# A nanobody against the MSP domain of Scs2

Our starting design is a nanobody that sits across strands and neighbouring loops of the MSP domain of Scs2, the vesicle-associated membrane protein-associated protein of Saccharomyces cerevisiae. Every structure and binding effect here is computed, with nothing measured.

The target: AVEISPDVLVYKSPLTEQSTEYASISNNSDQTIAFKVKTTAPKFYCVRPNAAVVAPGETIQVQVIFLGLTEEPAADFKCRDKFLVITLPSPYDLNGKAVADVWSDLEAEFKQQAISKKIKVKYL

The starting nanobody: QWQLVESGGGLVQAGGSLRLSCTASGFRGVFSLMGWYRQTAGNEREWVAFITTGGRTFYADSVKGRFTISRDNAKNTVYLQMNSLKPEDTAVYYCAAESMEEEEESWGQGTPVTVSS

Co-folded model of the target and the binder:
């Protein structure tokens, strides 16, 4: 099975400074997978890597770098930013191509085997 | 519909301890995040401590080293062990939780804590 964690990324004040949190993708299957990370708020984050393959039995860490706000939000502000991690089987050699170059082909062939997970964001 | 129910507040002397608990009765899932806020009269609520499903903890600087948050996922319960209490810790303490399915935090009704000098 493919496991994606955490359910929520938490960024602490000061929210005007850059800080990094991590997501984890573990491939506990016997097949290479590809993943892609999407967000509702691309202006506020840098995701590294935002797409890659994960070999069978491997875990990859994804840096989710919060870039910082221009000013601290009100104490009662509710952050509604989301990330979506989508995985697909990737059983073929990429021969040096990026996941982005092959993603449409993987979707066309393997859409019924996609696994996705939403990750919420909390400011503290 | 489920509700968050706090307990364990009360009056305690400075230097003492209290253990707060909060249970989500009727909930049939796992909260992505559980924790505590507190509020004094005339001020905005401030966060105190939060814990994720995986057990990662977050503490406000004012309580770090004195308070310990924990959770029991089987009972949908979060605990706050408050040690070395100070008069500044006097507040109403509110349990808060988020599930993956809901956009908003759910809040308990609060449990008062008074720390006398």
């Amino acid at each position: 099975a493919v496991e994606i964690s955490p359910d929520v990324l938490v960024y602490k004040s000061p929210l005007t400074e850059q800080s990094t949190e991590y997501a984890s993708i573990s491939n506990n299957s016997d097949q290479t997978i590809a993943f892609k990370v999407k967000t509702t708020a691309p202006k506020f984050y840098c995701v590294r890597p935002n797409a890659a393959v994960v070999a069978p039995g491997e875990t990859i860490q994804v840096q989710v770098i919060f870039l910082g706000l221009t000013e601290e939000p009100a104490a009662d502000f509710k952050c509604r930013d989301k990330f979506l991690v989508i995985t697909l089987p990737s059983p073929y050699d990429l021969n040096g191509k990026a996941v982005a170059d092959v993603w449409s082909d993987l979707e066309a062939e393997f859409k019924q085997q996609a696994i996705s997970k939403k990750i919420k964001v909390k400011y503290l | 519909q489920w509700q968050l129910v706090e307990s364990g507040g009360g009056l305690v002397q400075a230097g003492g301890s209290l253990r707060l608990s909060c249970t989500a009765s009727g909930f049939r899932g796992v909260f992505s995040l559980m924790g505590w806020y507190r509020q004094t009269a005339g001020n905005e609520r401030e966060w105190v401590a939060f814990i994720t499903t995986g057990g990662r903890t977050f503490y406000a600087d004012s309580v770090k080293g004195r308070f310990t948050i924990s959770r029991d996922n089987a009972k949908n319960t979060v605990y706050l062990q408050m040690n070395s209490l100070k008069p500044e810790d006097t507040a109403v303490y509110y349990c808060a939780a988020e599930s993956m399915e809901e956009e908003e935090e759910s809040w308990g009704q609060g449990t008062p804590v008074t720390v006398s000098s």

We number each chain sequentially, without an antibody scheme. The nanobody's acidic CDR3 loop faces the target's Lys78, Arg80, Lys82, Lys120 and Lys122. Its Trp47, Phe50 and Phe58 cover a patch formed by target Val10, Lys12 and Leu124. In CDR2, Thr53 hydrogen-bonds to target Asp7, and Arg56 pairs with target Glu21. We compare each mutant with the reference, the best design so far, beginning with this one.

## CDR3 and the basic patch

The first mutant has lysine in place of Arg56 and tyrosine in place of Glu103. It is predicted to destabilize the complex greatly. Lys56 still pairs with target Glu21. Tyr103 lies against target Lys82 and Lys120 and hydrogen-bonds to the former, but gives up the salt bridges to target Arg80 and Lys82. The nanobody's Tyr37 and Glu98 also lose their links to target Lys122 and Lys78, respectively. Lost charge pairing is a likely cause, though neither edit is tested alone.

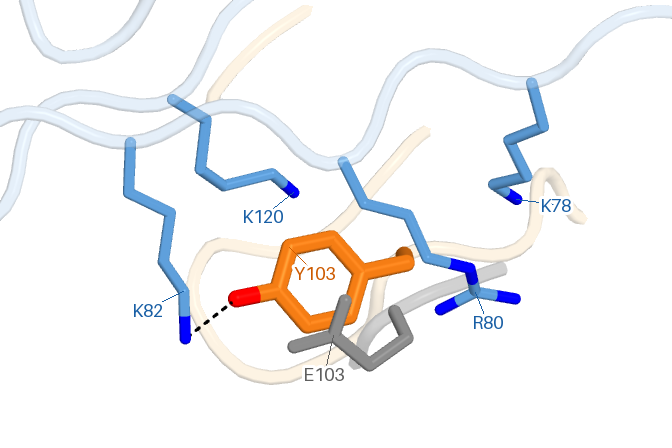
Tyrosine (orange) in place of Glu103 (gray), with target Lys78, Arg80, Lys82 and Lys120 in blue. Throughout, dashed lines are the polar contacts of just the one model drawn; the description keeps to bonds found in a majority of the models.

Next we have glutamate in place of Thr52 and tryptophan in place of Glu104, a pair predicted to destabilize the complex. Position 52 only grazes the target either way. Trp104 rests on target Lys78 and Arg80, where the glutamate makes a salt bridge to that arginine. Nearby contacts rearrange, and the new packing may not repay the missing charge.

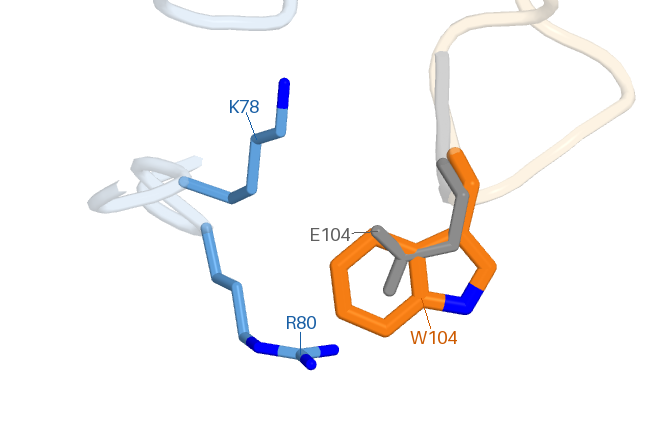
Tryptophan in place of Glu104, beside target Lys78 and Arg80.

Now take tyrosine in place of Phe58, with aspartate in place of both Glu98 and Glu103. The prediction is a destabilized complex. Tyr58 loses contact with target Lys12, and the shorter Asp98 no longer reaches target Lys122, while Asp103 keeps the glutamate's partners. This mutant alone cannot tell us which loss matters.

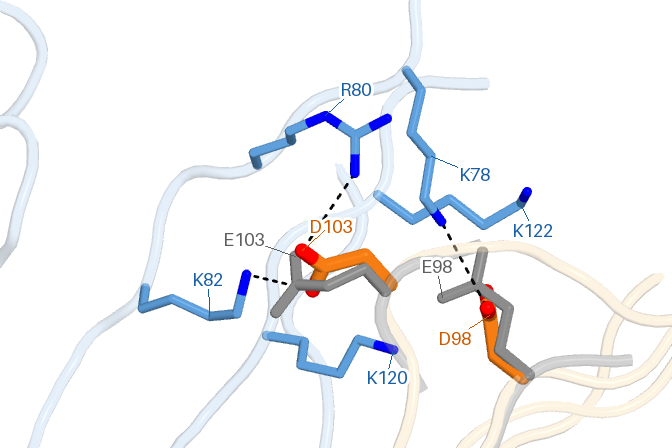
Aspartates in place of Glu98 and Glu103, among target Lys78, Arg80, Lys82, Lys120 and Lys122.

What about aspartate in place of both Glu103 and Glu104? Predicted stability stays about the same, and we keep the reference. Asp103 still pairs with target Arg80 and Lys82, and Asp104 with that same arginine. Charge seems to matter more than length here, perhaps because long basic side chains can adjust to meet a shorter acid.

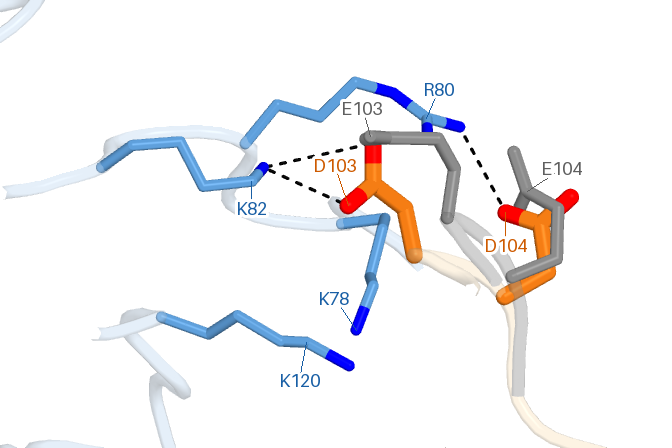
Aspartates in place of Glu103 and Glu104, with target Lys78, Arg80, Lys82 and Lys120.

With tryptophan in place of Phe50, lysine in place of Glu98 and arginine in place of Glu104, the complex is predicted to be strongly destabilized. No reliable placement emerges, so we cannot read new contacts. In the reference, Phe50 touches target Leu124 and the glutamates pair with the basic patch. Reversing their charges plausibly brings repulsion, although the larger ring may contribute.

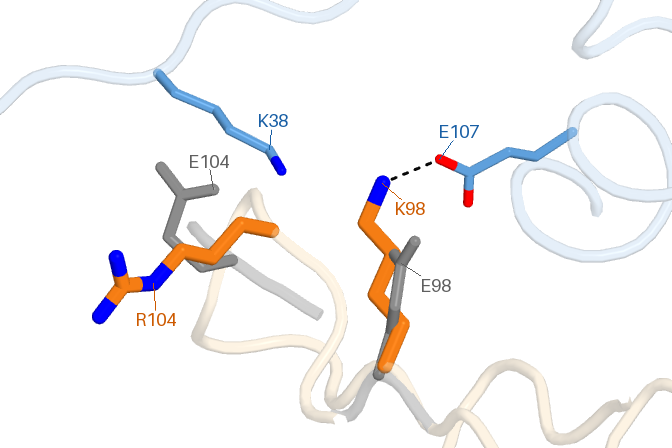
Lysine in place of Glu98 and arginine in place of Glu104, with the old binder overlaid on the new pose near target Lys38 and Glu107.

Consider asparagine in place of Ser32, aspartate in place of Glu98 and threonine in place of Ser99. Together they leave predicted stability essentially unchanged, and are not kept. Asn32 settles against target Asp7, which serine only brushes, and Thr99 preserves the backbone hydrogen bond to target Lys120. Asp98 pairs with target Lys78 and Lys120 but again misses Lys122. That bridge may be dispensable, which casts some suspicion on the earlier Tyr58.

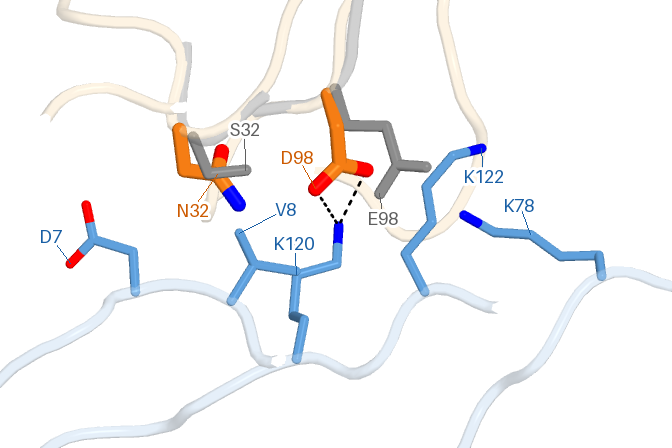
Aspartate in place of Glu98 and asparagine in place of Ser32, with target Asp7, Val8, Lys78, Lys120 and Lys122.

A single edit, proline in place of Glu105, is predicted to destabilize the complex. The salt bridge to target Lys122 disappears, and proline merely skims target Lys78. The nanobody's Glu98 and Glu103 lose their bonds to Lys78 too. Proline restricts the backbone, so it may disturb the loop's shape as well as removing a charge.

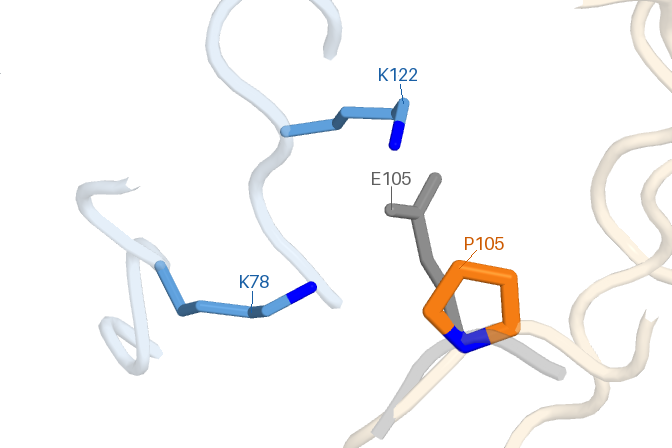
Proline in place of Glu105, near target Lys78 and Lys122.

## CDR2, its neighbours and the target's strands

Here we have threonine in place of Arg28, isoleucine in place of Thr53 and aspartate in place of Gly54. This combination is predicted to destabilize the complex. Position 28 has no lasting contact either way, and Asp54 just brushes target Pro6. Ile53 touches target Asp7, but lacks threonine's hydroxyl and loses the hydrogen bond. The nanobody's Arg56 also loses its bridge to target Glu21, so weakened polar contacts are a reasonable explanation.

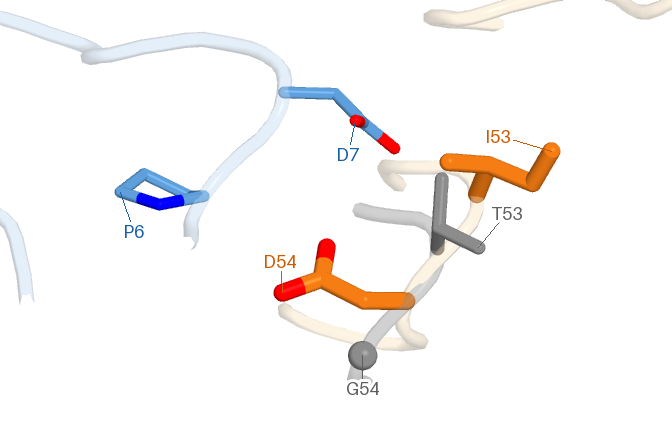
Isoleucine in place of Thr53 and aspartate in place of Gly54, beside target Pro6 and Asp7.

Glutamine in place of Leu33, leucine in place of Phe58 and arginine in place of Glu102 bring a large predicted destabilization. The pose is too uncertain to interpret. In the reference, Leu33 lies against target Val8 and Lys122, Phe58 covers the patch around target Val10, and Glu102 has a backbone hydrogen bond to target Lys120. Poorer nonpolar packing and a positive charge near lysines could each be responsible.

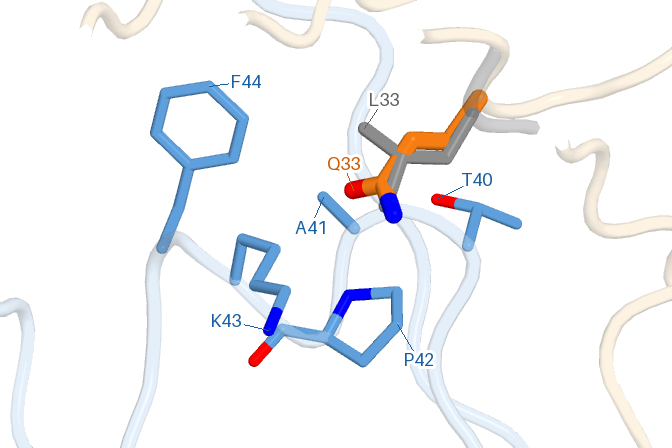
Glutamine in place of Leu33, with the old binder overlaid on the new pose near target Thr40 through Phe44.

Valine in place of Phe58, on its own, is predicted to destabilize the complex. Valine touches the same target residues, Val10, Lys12 and Leu124, so the contacts do not explain the result. Perhaps the broad ring covers them more fully.

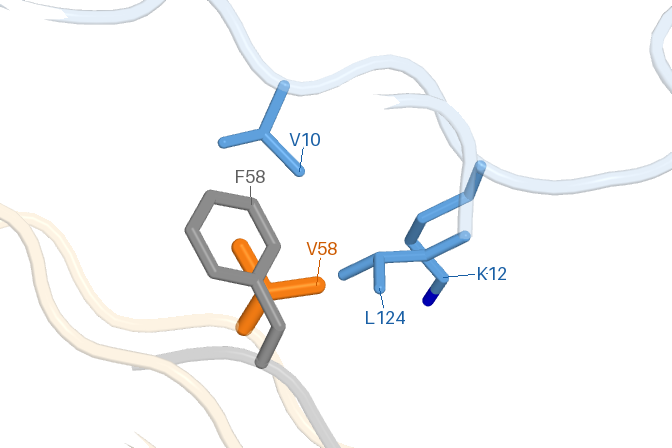
Valine in place of Phe58, with target Val10, Lys12 and Leu124.

The next mutant carries phenylalanine in place of Ser32 and tyrosine in place of both Arg56 and Glu98. Destabilization is predicted. The pose shifts, with Phe32 meeting target Val8 and Tyr98 resting on target Val8 and Lys122. Tyr56 has no stable partner, and the salt bridges from positions 56 and 98 are gone. Aromatic packing appears a poor substitute for those charge pairs.

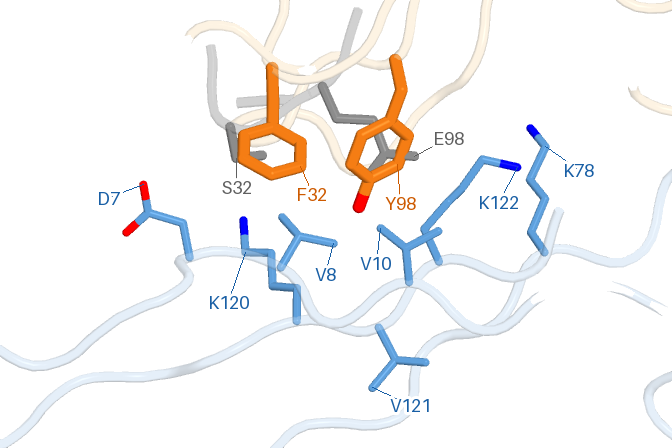
Tyrosine in place of Glu98 and phenylalanine in place of Ser32, with target residues including Asp7, Val8, Lys78, Lys120 and Lys122.

## Around the target's Pro6 and Asp7

Glutamate in place of Gly54 is predicted to stabilize the complex, and this mutant becomes the reference. Where glycine makes no lasting contact, Glu54 lies against target Pro6 and hydrogen-bonds to the backbone of target Asp7. These gains apparently outweigh that aspartate's nearby negative charge and the lost contact between nanobody Leu33 and target Val8. The earlier Asp54 may be too short to do this, though it comes with other edits.

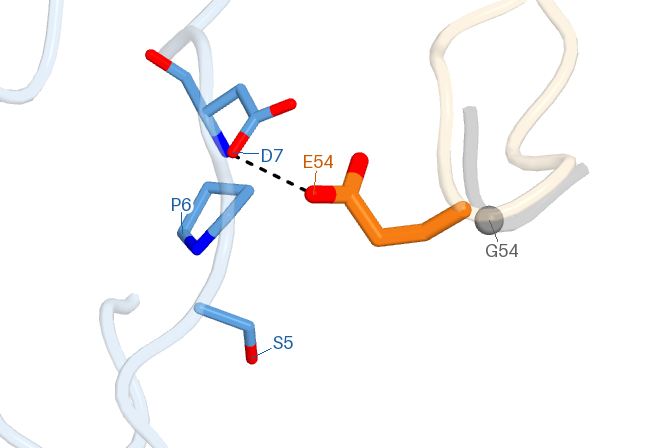
Glutamate in place of Gly54, beside target Ser5, Pro6 and Asp7.

On that background come isoleucine in place of Val30, asparagine in place of Thr53 and aspartate in place of Glu103. They are predicted to stabilize the complex, and all carry forward. Ile30, like valine, has no regular partner, Asn53 keeps the hydrogen bond to target Asp7, and Asp103 keeps the bonds to target Lys78, Arg80 and Lys82. These unchanged contacts leave the gain unexplained.

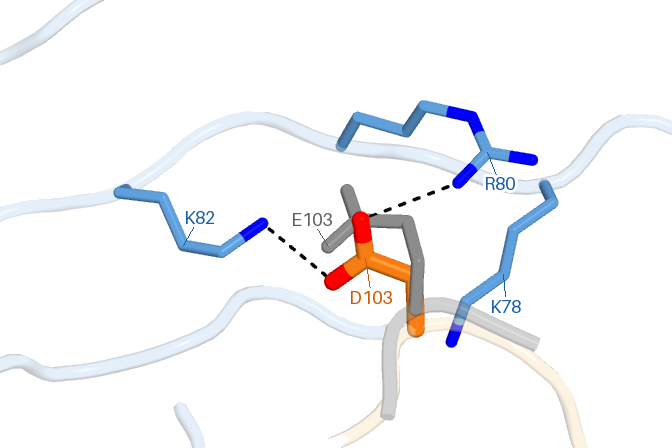
Aspartate in place of Glu103, with target Lys78, Arg80 and Lys82.

Then we add leucine in place of both Phe31 and Gly55. The complex is predicted to be stabilized, giving us a new reference. Neither position holds a contact with the target before or after, but nanobody Met100 gains a backbone hydrogen bond to target Lys118. An indirect effect on loop shape is possible, and neither edit can take the credit alone.

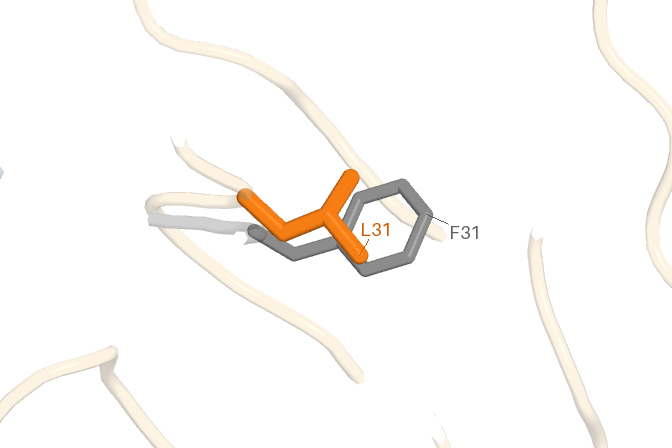
Leucine in place of Phe31, with no target residue close enough to draw.

## The whole interface

This last reference is the best design overall, carrying Ile30, Leu31, Asn53, Glu54, Leu55 and Asp103. Together these edits are predicted to stabilize the complex greatly relative to the start, and the interface is modelled with confidence.

The final nanobody: QWQLVESGGGLVQAGGSLRLSCTASGFRGILSLMGWYRQTAGNEREWVAFITNELRTFYADSVKGRFTISRDNAKNTVYLQMNSLKPEDTAVYYCAAESMEEDEESWGQGTPVTVSS

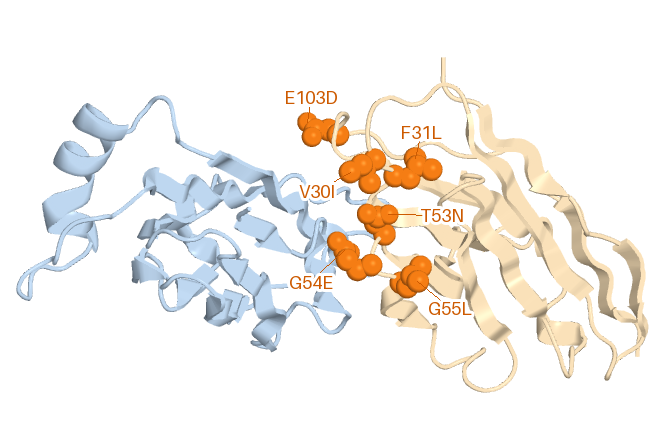
The final complex, with the target pale blue, the nanobody pale orange and side chains that differ from the start as orange spheres.

So what does this target want? The predictions favor an acidic CDR3 against its basic patch, with glutamate at nanobody positions 98 and 105 and either acid at 103. They favor phenylalanine at 58, alongside Trp47 and Phe50, over the patch around target Leu124. In CDR2, they favor a hydrogen-bonding side chain at 53, a glutamate at 54 that reaches the target's backbone, and a positive charge at 56 facing target Glu21.

They disfavor proline at 105 and valine at 58. With less certainty, because those edits come in groups, they also argue against trading CDR3's acids for aromatic or positively charged side chains.